Recognition of an FMN-dependent NADH:quinone oxidoreductase by an antibody Fv

The target, an FMN-dependent NADH:quinone oxidoreductase from Cytophagales: MKTLLRIDASIRRQGSFSRTLGDAFVGEWKHRHPQGEVLTRDIGQEPLPHLSDEVANAFFTGARELQVLALSNLLCDELKQASEILITCPMYNFGIPSTLKAWFDQVVRANETFRRDGYQYEGLLHNKTVYIIMAMGDGRTGLRTTENFEYYLTDTLAFMGIHDVRIVTVGGTATRSFTDGWQATYQQSISQLLNN

The starting Fv: VH: EVQLQQSGAELVKPGASVKLSCTASGFSIKYSYIHWVKQRPEQGLEWIGRILPSNGNTKYDPKFQGKATITADTSSNAAYLQLSSLTSEDTAVYFCARFSYDYGYWGQGTLVTVSS VL: DIVLTQSPASLAVSLGQRATISCRASESLDDNEAEFFHWYQQKPGQPPKLLIYRASNLASGIPTRFSGSGSRTDFTLTINPVEADDVATYYCQQGLIFSTAFGGGTKLEIK

Predicted structure:
């Protein structure tokens, strides 16, 4: 049985390019997996708390049963159980949204998603594919900015052991004209993400 | 100590509805999936469905679609199972449970008897 | 959805001997999915009690004579040696978050 964890980071309920293309992606994914299950984690509409000193200290203890770890445990379990993950992610202020950063702060955990092996680290998440749909308001705020945004995502996922990361970008969302149904022009890109 | 305390036994008539409660102590249900499980006399465990109280997200086994409604109230730290249009097939013990990565905690069970 | 098939449905074992209970998944579980595979013990009139979590880890307070093993489609609960207190029904479970499935149960009795 195929499972997809969808993480929506856009703060917008309507007019989100990343969500709109995410909906098209899920439509194609469900077509290919009619028995598949989709779980949605909407961190844009239901933001996660910022990482606190108490939570961070609790990570160090390894005491998973502590109430202060309840949220982080839940998010780790969602991530661990899903074989495929979709992240819909606009660029805010030259980086990932603070909503998505809060998610990473809760799931990058010793002995949950990575472990220390002497002076080296080992990612614990195996056999997973992450699909990223990125939206950028100015299509070219700078090549380095785009690359830095992508590298943060791919490097952080790789640290947890996820190396199969596939990205589609909608650029110029603040400068281009988009007609109704514009997401259809990305259908081949979506199909290619799912074909590999 | 983590505990799930369920409401008392119910004797109900066919066609009626019943609402069972499951109150947590020692943890907040807000970020825990709370599951409901049916067990008929001398039979196995049947998963009914689950809820995530923080956002109200539910999923049901197809057999219980339309029969069961799962809700939660984070302010009272409780989850609920409502069963509608009761028949003799609904006579069972109903458990709430918290299935975590490292633990499985179960309530004590609530017996529902459907009798004319 | 995953279907779990337990065998045997009932098992009679002499005190001091080994009991082996099998659970077969309808689809192969990779390592991530096996992290959500558990074994429970249930005695009459009681809720189920966690024995083995994540396929092979002993739950707190459970004697070392219980062990779990297996991967992919085939999982095994072993009780060695069987004691009188082990008379119960045993269930396998898979899944926690999206959905969960239980095996049909295995009744253990003493010969």

The site centers on helical residues from Gln67 to Gln81, flanked by strands carrying Thr3, Glu37 and Leu39 and by loops carrying Met1, Arg64 and His126. Binder residues are marked HC (heavy chain) or LC (light chain), and unmarked residues belong to the target. Numbering runs sequentially along each chain. All structures and binding effects described here are computed, and none is measured. Each round alters the template, the best design so far, which is initially the starting Fv.

Round 1 makes LC G95R/F98L in CDR-L3. LC Gly95 grazes Gln81, while LC Phe98 packs against Thr3, Glu37, Leu39 and Gln81. The predicted effect on binding is strongly unfavorable. The variant has no reliable placement on the target. Leucine may cover less of the strand surface than the ring does, or arginine may crowd the loop.

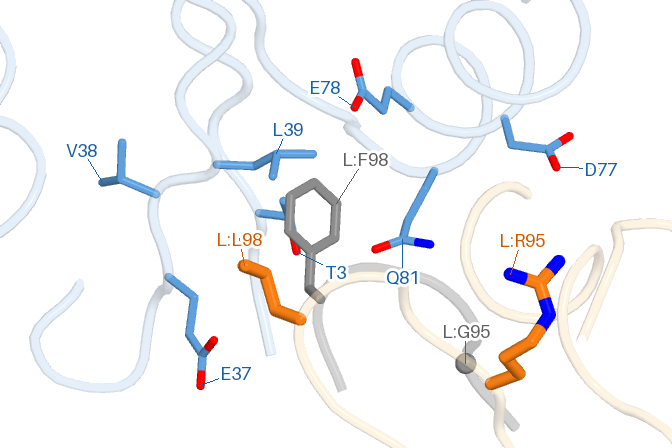
LC G95R/F98L near Thr3, Glu37, Leu39 and Gln81, with old side chains in gray, new ones in orange and target residues in blue. The close-ups each come from a single predicted structure, whose polar contacts are dashed; only those that persist from model to model count as bonds in the text.

Round 2 combines HC Y101F with LC I97P. HC Tyr101 rests against Arg64 and Lys80. LC Ile97 lies on Asp77, Glu78 and Gln81, and its backbone hydrogen-bonds to Gln81. The complex is predicted to be much less tight than the template's, and its geometry is uncertain. Proline constrains the backbone and lacks an amide hydrogen, while phenylalanine removes a hydroxyl from charged surroundings. Either could be responsible.

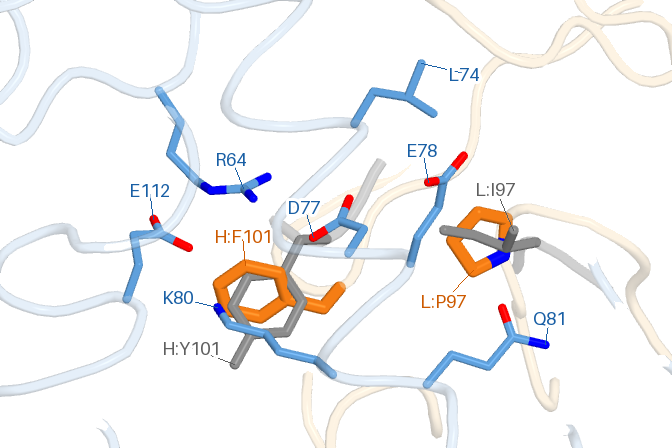
HC Y101F and LC I97P with Arg64, Asp77, Glu78, Lys80 and Gln81.

Round 3 introduces HC L52Y/N55D in CDR-H2, where HC Leu52 packs on Leu74 and HC Asn55 lightly brushes Glu46. This form is expected to grip the target far less tightly. No dependable binding mode emerges. An aspartate near Glu46 could be repelled, and the larger ring could disturb neighboring packing.

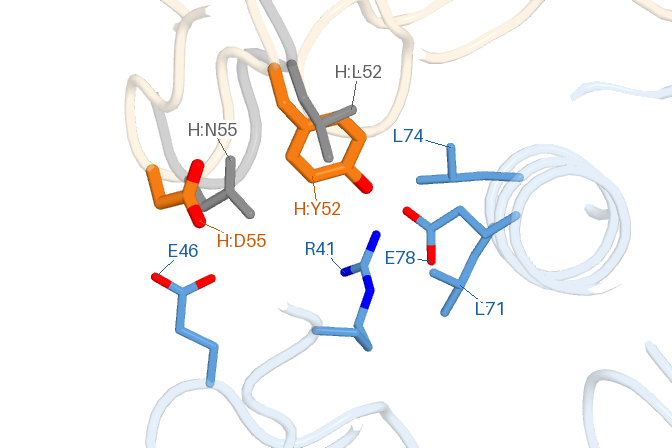
HC L52Y/N55D superimposed on the template's pose, with Arg41, Glu46 and Leu74.

Round 4 pairs HC K59R with LC G95S. HC Lys59 forms a salt bridge with Glu37, and LC Gly95 sits at the edge of Gln81. The pair weakens predicted binding. HC Arg59 keeps the bridge, and LC Ser95 makes no lasting contact. HC Arg50 also reaches Glu37, but HC Tyr101 and LC Phe36 leave Lys80, and LC Asn32 loses its hydrogen bond to the His126 backbone. These losses may outweigh the added pairing. The template is unchanged.

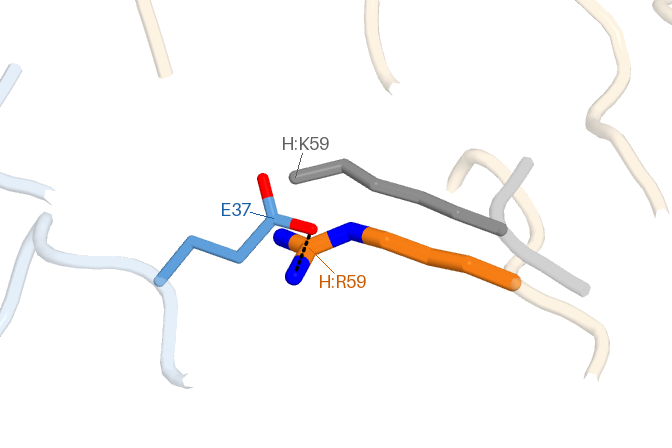
HC K59R beside Glu37.

Round 5 places HC F27L/Y31L in CDR-H1. HC Phe27 only skims Gln67, whereas HC Tyr31 spreads over Ala70, Leu71 and Leu74. Predicted association is strongly disfavored relative to the template, and no trustworthy complex is obtained. Leucine may be too small to span this nonpolar helix face, although removing HC Phe27 could also deprive the loop of internal support.

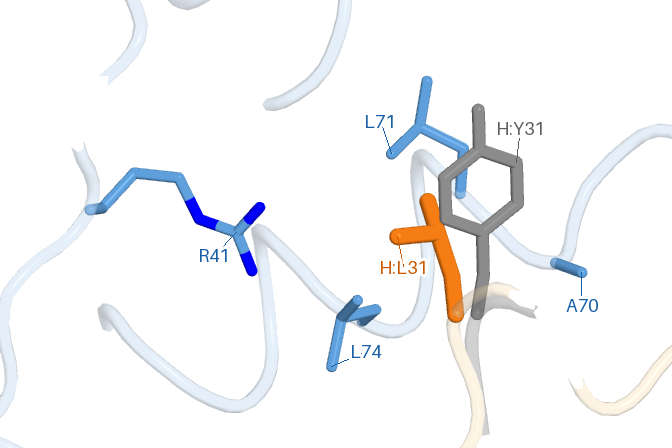
HC Y31L overlaid on the template's pose, with Ala70, Leu71 and Leu74.

Round 6 tests HC R50F/D102E. HC Arg50 has marginal contact with Leu39, and HC Asp102 forms a salt bridge with Arg64. The computed effect on binding is unfavorable. HC Phe50 finds no steady partner, and LC Ile97 stops packing on Gln81. HC Glu102 touches Arg64 without the salt bridge and approaches the like charge of Glu112. The extra methylene apparently misplaces the carboxylate, though the other replacement may share the cost.

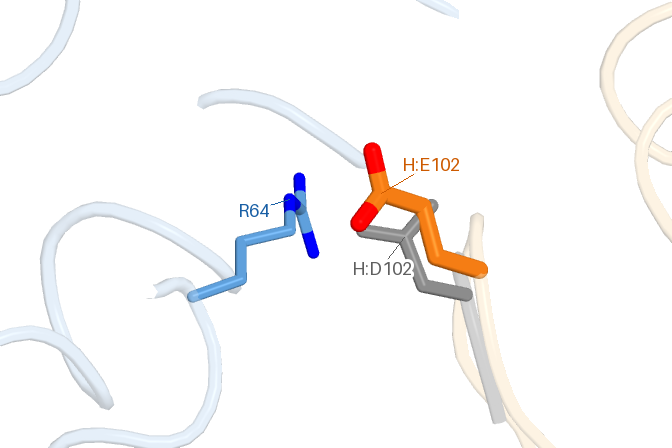
HC D102E beside Arg64.

Round 7 joins HC L52F to LC N32R. HC Leu52 contacts Leu74, while LC Asn32 hydrogen-bonds to the His126 backbone and lies against Lys128. The modelled complex is far weaker than the template's and has no well-defined arrangement. Arginine would bring positive charge toward Lys128 and is probably too long to reproduce the backbone bond. The phenylalanine's share is unknown.

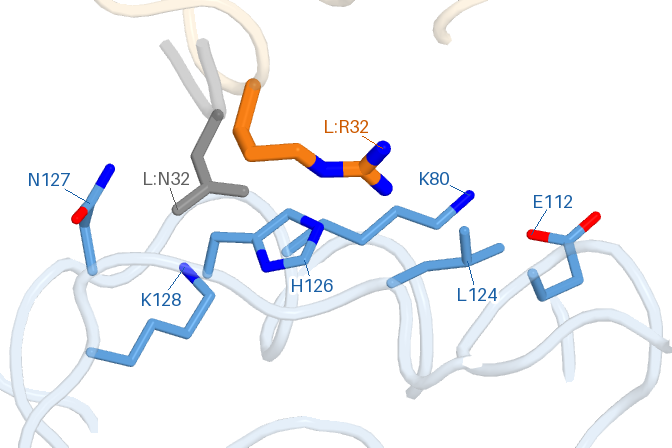
LC N32R with Leu124, His126, Asn127 and Lys128.

Round 8 makes HC L52I/Y101H, replacing the leucine on Leu74 and the tyrosine on Arg64 and Lys80. This form is predicted to grip about as tightly as the template. HC His101 hydrogen-bonds to Arg64, Asp77 and Lys80, and LC Glu35 gains a salt bridge with Lys80. However, HC Ile52 merely grazes Leu39, HC Tyr31 slips off Leu74, and LC Glu27 loses its hydrogen bond to Met1. Polar gains plausibly offset the losses. The template is retained.

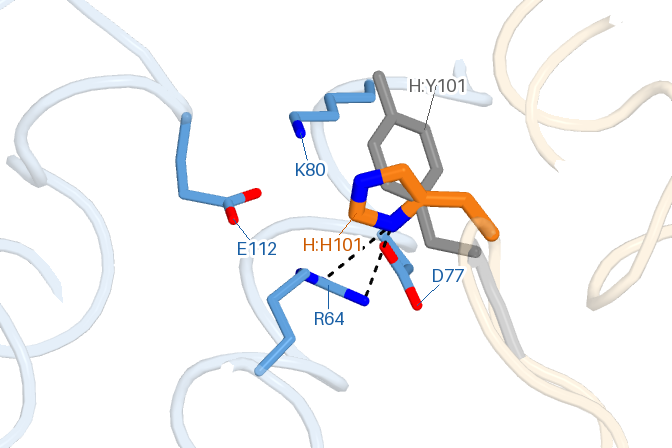
HC Y101H among Arg64, Asp77, Lys80 and Glu112.

Round 9 combines HC N55Y, at the fringe of Glu46, with LC F98Y, whose original ring lies over Thr3, Glu37, Leu39 and Gln81. The replacements greatly weaken predicted binding. With no credible pose, the cause is open: the added LC hydroxyl might be buried without a partner, or CDR-H2 might not accommodate a ring in place of its asparagine.

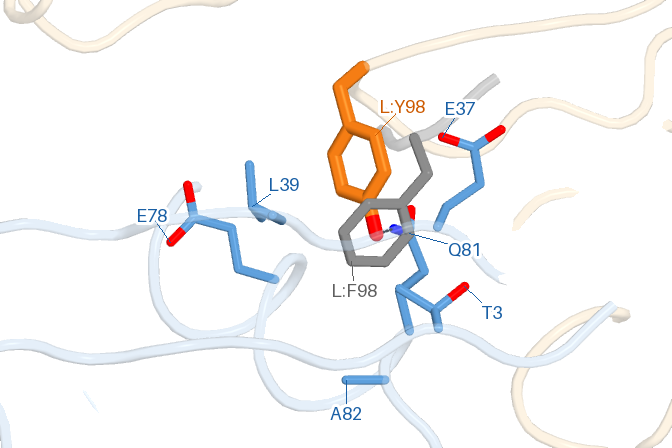
LC F98Y with Thr3, Glu37, Leu39 and Gln81.

Round 10 introduces LC E27F/S99N. LC Glu27 packs on Met1 and hydrogen-bonds to its backbone, while LC Ser99 has no regular partner. Association is computed to be strongly disfavored. LC Asn99 gains a hydrogen bond to Glu37, but LC Phe27 scarcely reaches Met1. A phenyl ring cannot replace a carboxylate as the acceptor for the backbone at the target's amino end, which may explain part of the decline.

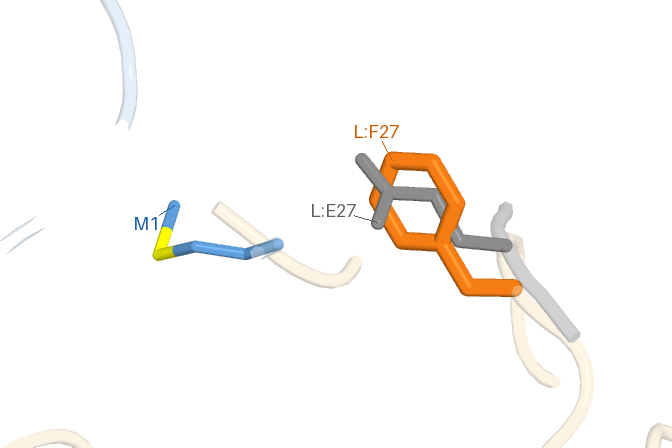
LC E27F beside Met1.

Round 11 tests LC I97Y/F98H, altering the isoleucine on Asp77, Glu78 and Gln81 and the phenylalanine that extends to Thr3, Glu37 and Leu39. The prediction for binding is strongly unfavorable, and the variant's position is unresolved. Tyrosine may be too bulky against the helix, or histidine too polar for the surface around Leu39.

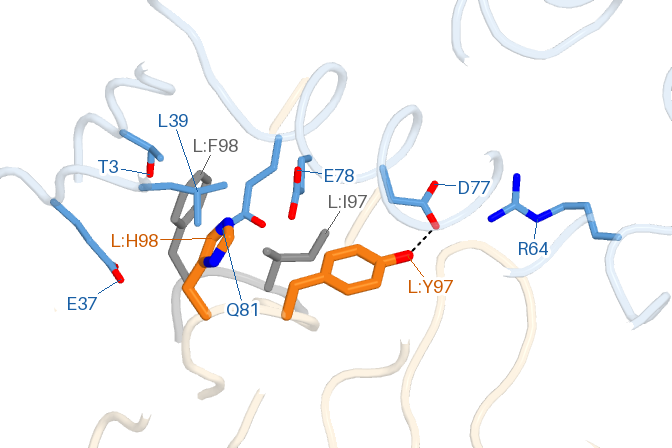
LC I97Y/F98H with Glu37, Leu39, Asp77, Glu78 and Gln81.

Round 12 makes HC Y31M/L52K. Both original residues touch Leu74, and HC Tyr31 also covers Ala70 and Leu71. The complex is expected to be much less tight than the template's. Again no reliable structure results. Flexible methionine may substitute poorly for a flat ring, and lysine would put a charge beside a nonpolar patch.

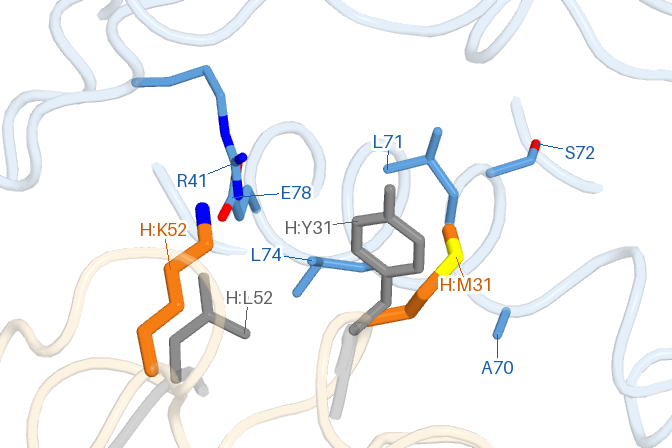
HC Y31M/L52K laid onto the template's pose, with Arg41, Ala70, Leu71 and Leu74.

Round 13 pairs HC Y101R with LC D30N. HC Tyr101 leans on Arg64 and Lys80, and LC Asp30 has no persistent contact. This form is predicted to grip the target more tightly. HC Arg101 forms salt bridges with Asp77 and Glu112, despite lying near the positive Arg64 and Lys80. LC Asn30 brushes His126 and Asn127, LC Asn32 adds a hydrogen bond to the Leu124 backbone, and LC Glu35 pairs with Lys80. The bond from HC Ser28 to Gln67 and the bridge from HC Lys59 to Glu37 are lost. Reaching the acidic residues is a plausible source of the gain, but neither replacement is tested alone. The variant becomes the template.

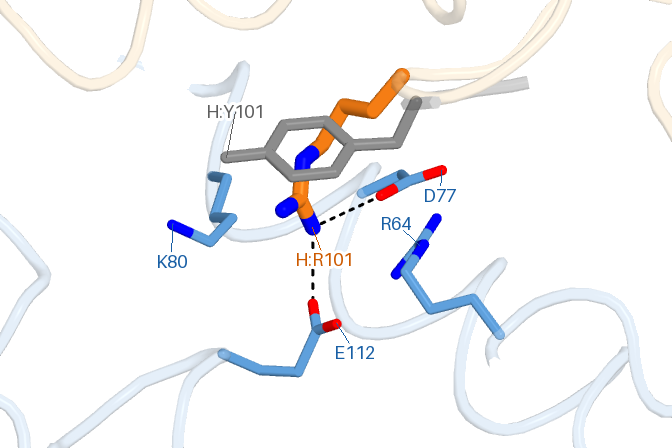
HC Y101R among Arg64, Asp77, Lys80 and Glu112.

Round 14 applies HC L52Y and LC N32D. In the new template, HC Leu52 packs on Leu74, and LC Asn32 hydrogen-bonds to the backbones of Leu124 and His126. The pair weakens predicted binding. HC Tyr52 keeps Leu74 and hydrogen-bonds to Arg41, so a ring can fit here, but HC Tyr31 loses Ala70 and Leu74. LC Asp32 gains a salt bridge with Lys128 and retains the His126 bond, while giving up Leu124, perhaps because it lacks asparagine's donor group. LC Leu96 also loses a backbone bond to Gln81. The new polar contacts seem insufficient compensation, and the template stands.

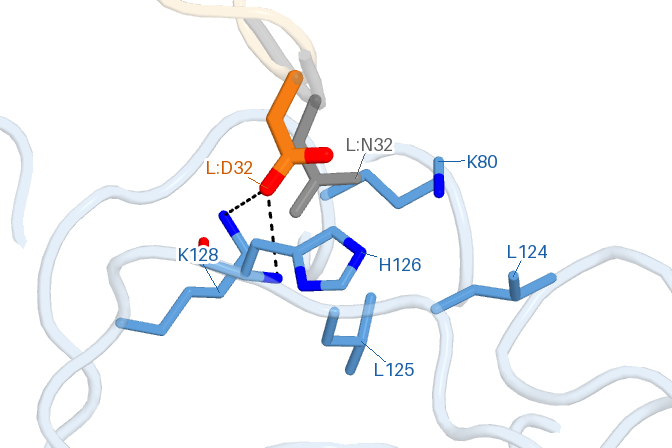
LC N32D with Leu124, His126 and Lys128.

Round 15 combines HC S100E with LC D31E. HC Ser100 hydrogen-bonds to Arg64 and Asp77, and LC Asp31 only just reaches His126. Predicted association is favored over the template. HC Glu100 forms a salt bridge with Arg64, although it lies close to the like-charged Asp77. LC Glu31 packs on His126 and hydrogen-bonds to it, and HC Ser28 regains Gln67. Both longer side chains appear to engage their partners better, so the credit cannot be divided. This variant is the new template.

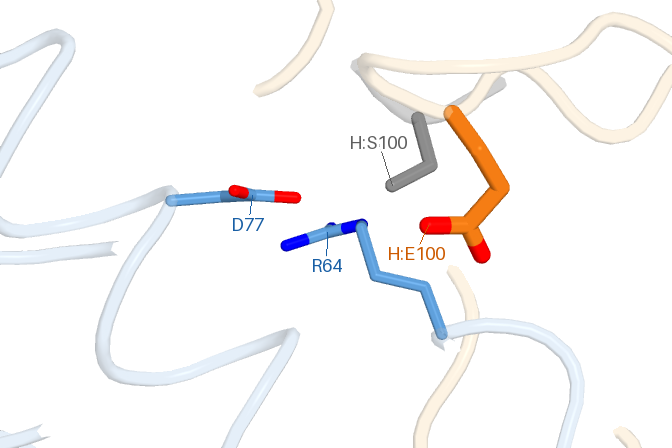
HC S100E with Arg64 and Asp77.

Round 16 tests HC L52S with LC F36Q. HC Leu52 rests on Leu74, and LC Phe36 lies across Asp77, Lys80 and Gln81. The computed effect on binding is strongly unfavorable. HC Ser52 makes only faint contact with Arg41, and LC Gln36 keeps Gln81 alone. HC Tyr31 leaves Leu74, and the hydrogen bonds to Gln67 and His126 from HC Ser28 and LC Glu31 disappear. The smaller polar side chains probably leave the helix poorly covered.

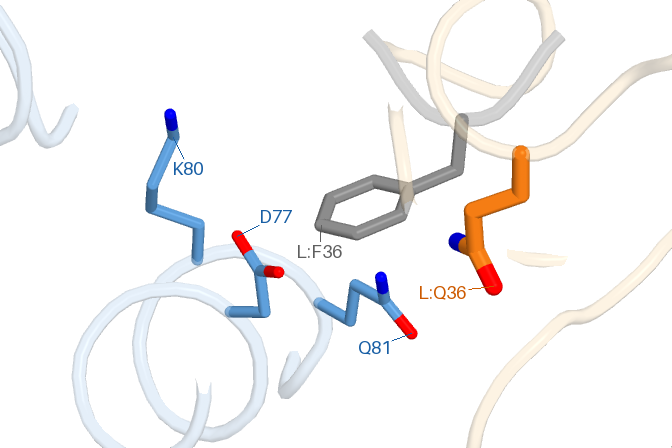
LC F36Q with Asp77, Lys80 and Gln81.

The best design comes from round 15 and carries HC S100E/Y101R and LC D30N/D31E. It is predicted to bind far better than the starting Fv, with a confidently modelled interface.

Its sequence: VH: EVQLQQSGAELVKPGASVKLSCTASGFSIKYSYIHWVKQRPEQGLEWIGRILPSNGNTKYDPKFQGKATITADTSSNAAYLQLSSLTSEDTAVYFCARFERDYGYWGQGTLVTVSS VL: DIVLTQSPASLAVSLGQRATISCRASESLNENEAEFFHWYQQKPGQPPKLLIYRASNLASGIPTRFSGSGSRTDFTLTINPVEADDVATYYCQQGLIFSTAFGGGTKLEIK

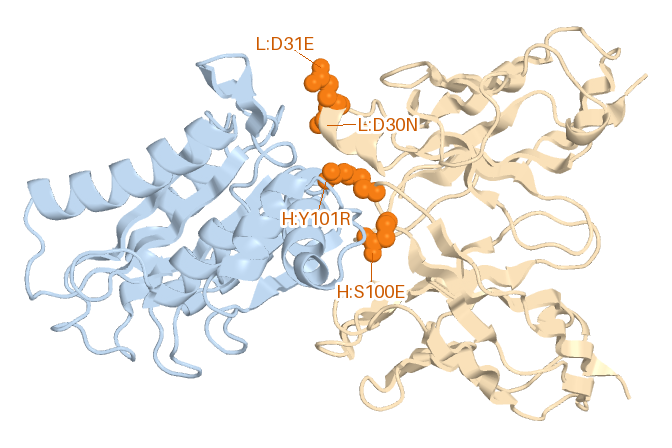
The final complex, with the target in pale blue, the binder in pale orange and the side chains that differ from the start as orange spheres.

Because every round changes two residues, preferences at single positions remain inferences. The predictions favor keeping the aromatic and aliphatic core: HC Tyr31, HC Tyr33 and HC Leu52 around Leu74, LC Phe36 and LC Ile97 against the helix at Asp77 and Gln81, and LC Phe98 over Thr3 and Leu39. At the charged patch they favor alternating charges in CDR-H3, with HC Glu100 and HC Asp102 facing Arg64 and HC Arg101 reaching Asp77 and Glu112. LC Glu35 complements Lys80.

At the rim, the predictions favor polar side chains of suitable length: LC Asn30, LC Glu31 and LC Asn32 along the Leu124 to Lys128 loop, LC Glu27 at Met1, and HC Lys59 at Glu37. They disfavor designs that replace the core rings, alter LC Gly95 or LC Ile97, lengthen HC Asp102, or gain a peripheral polar contact at the expense of packing on Leu74.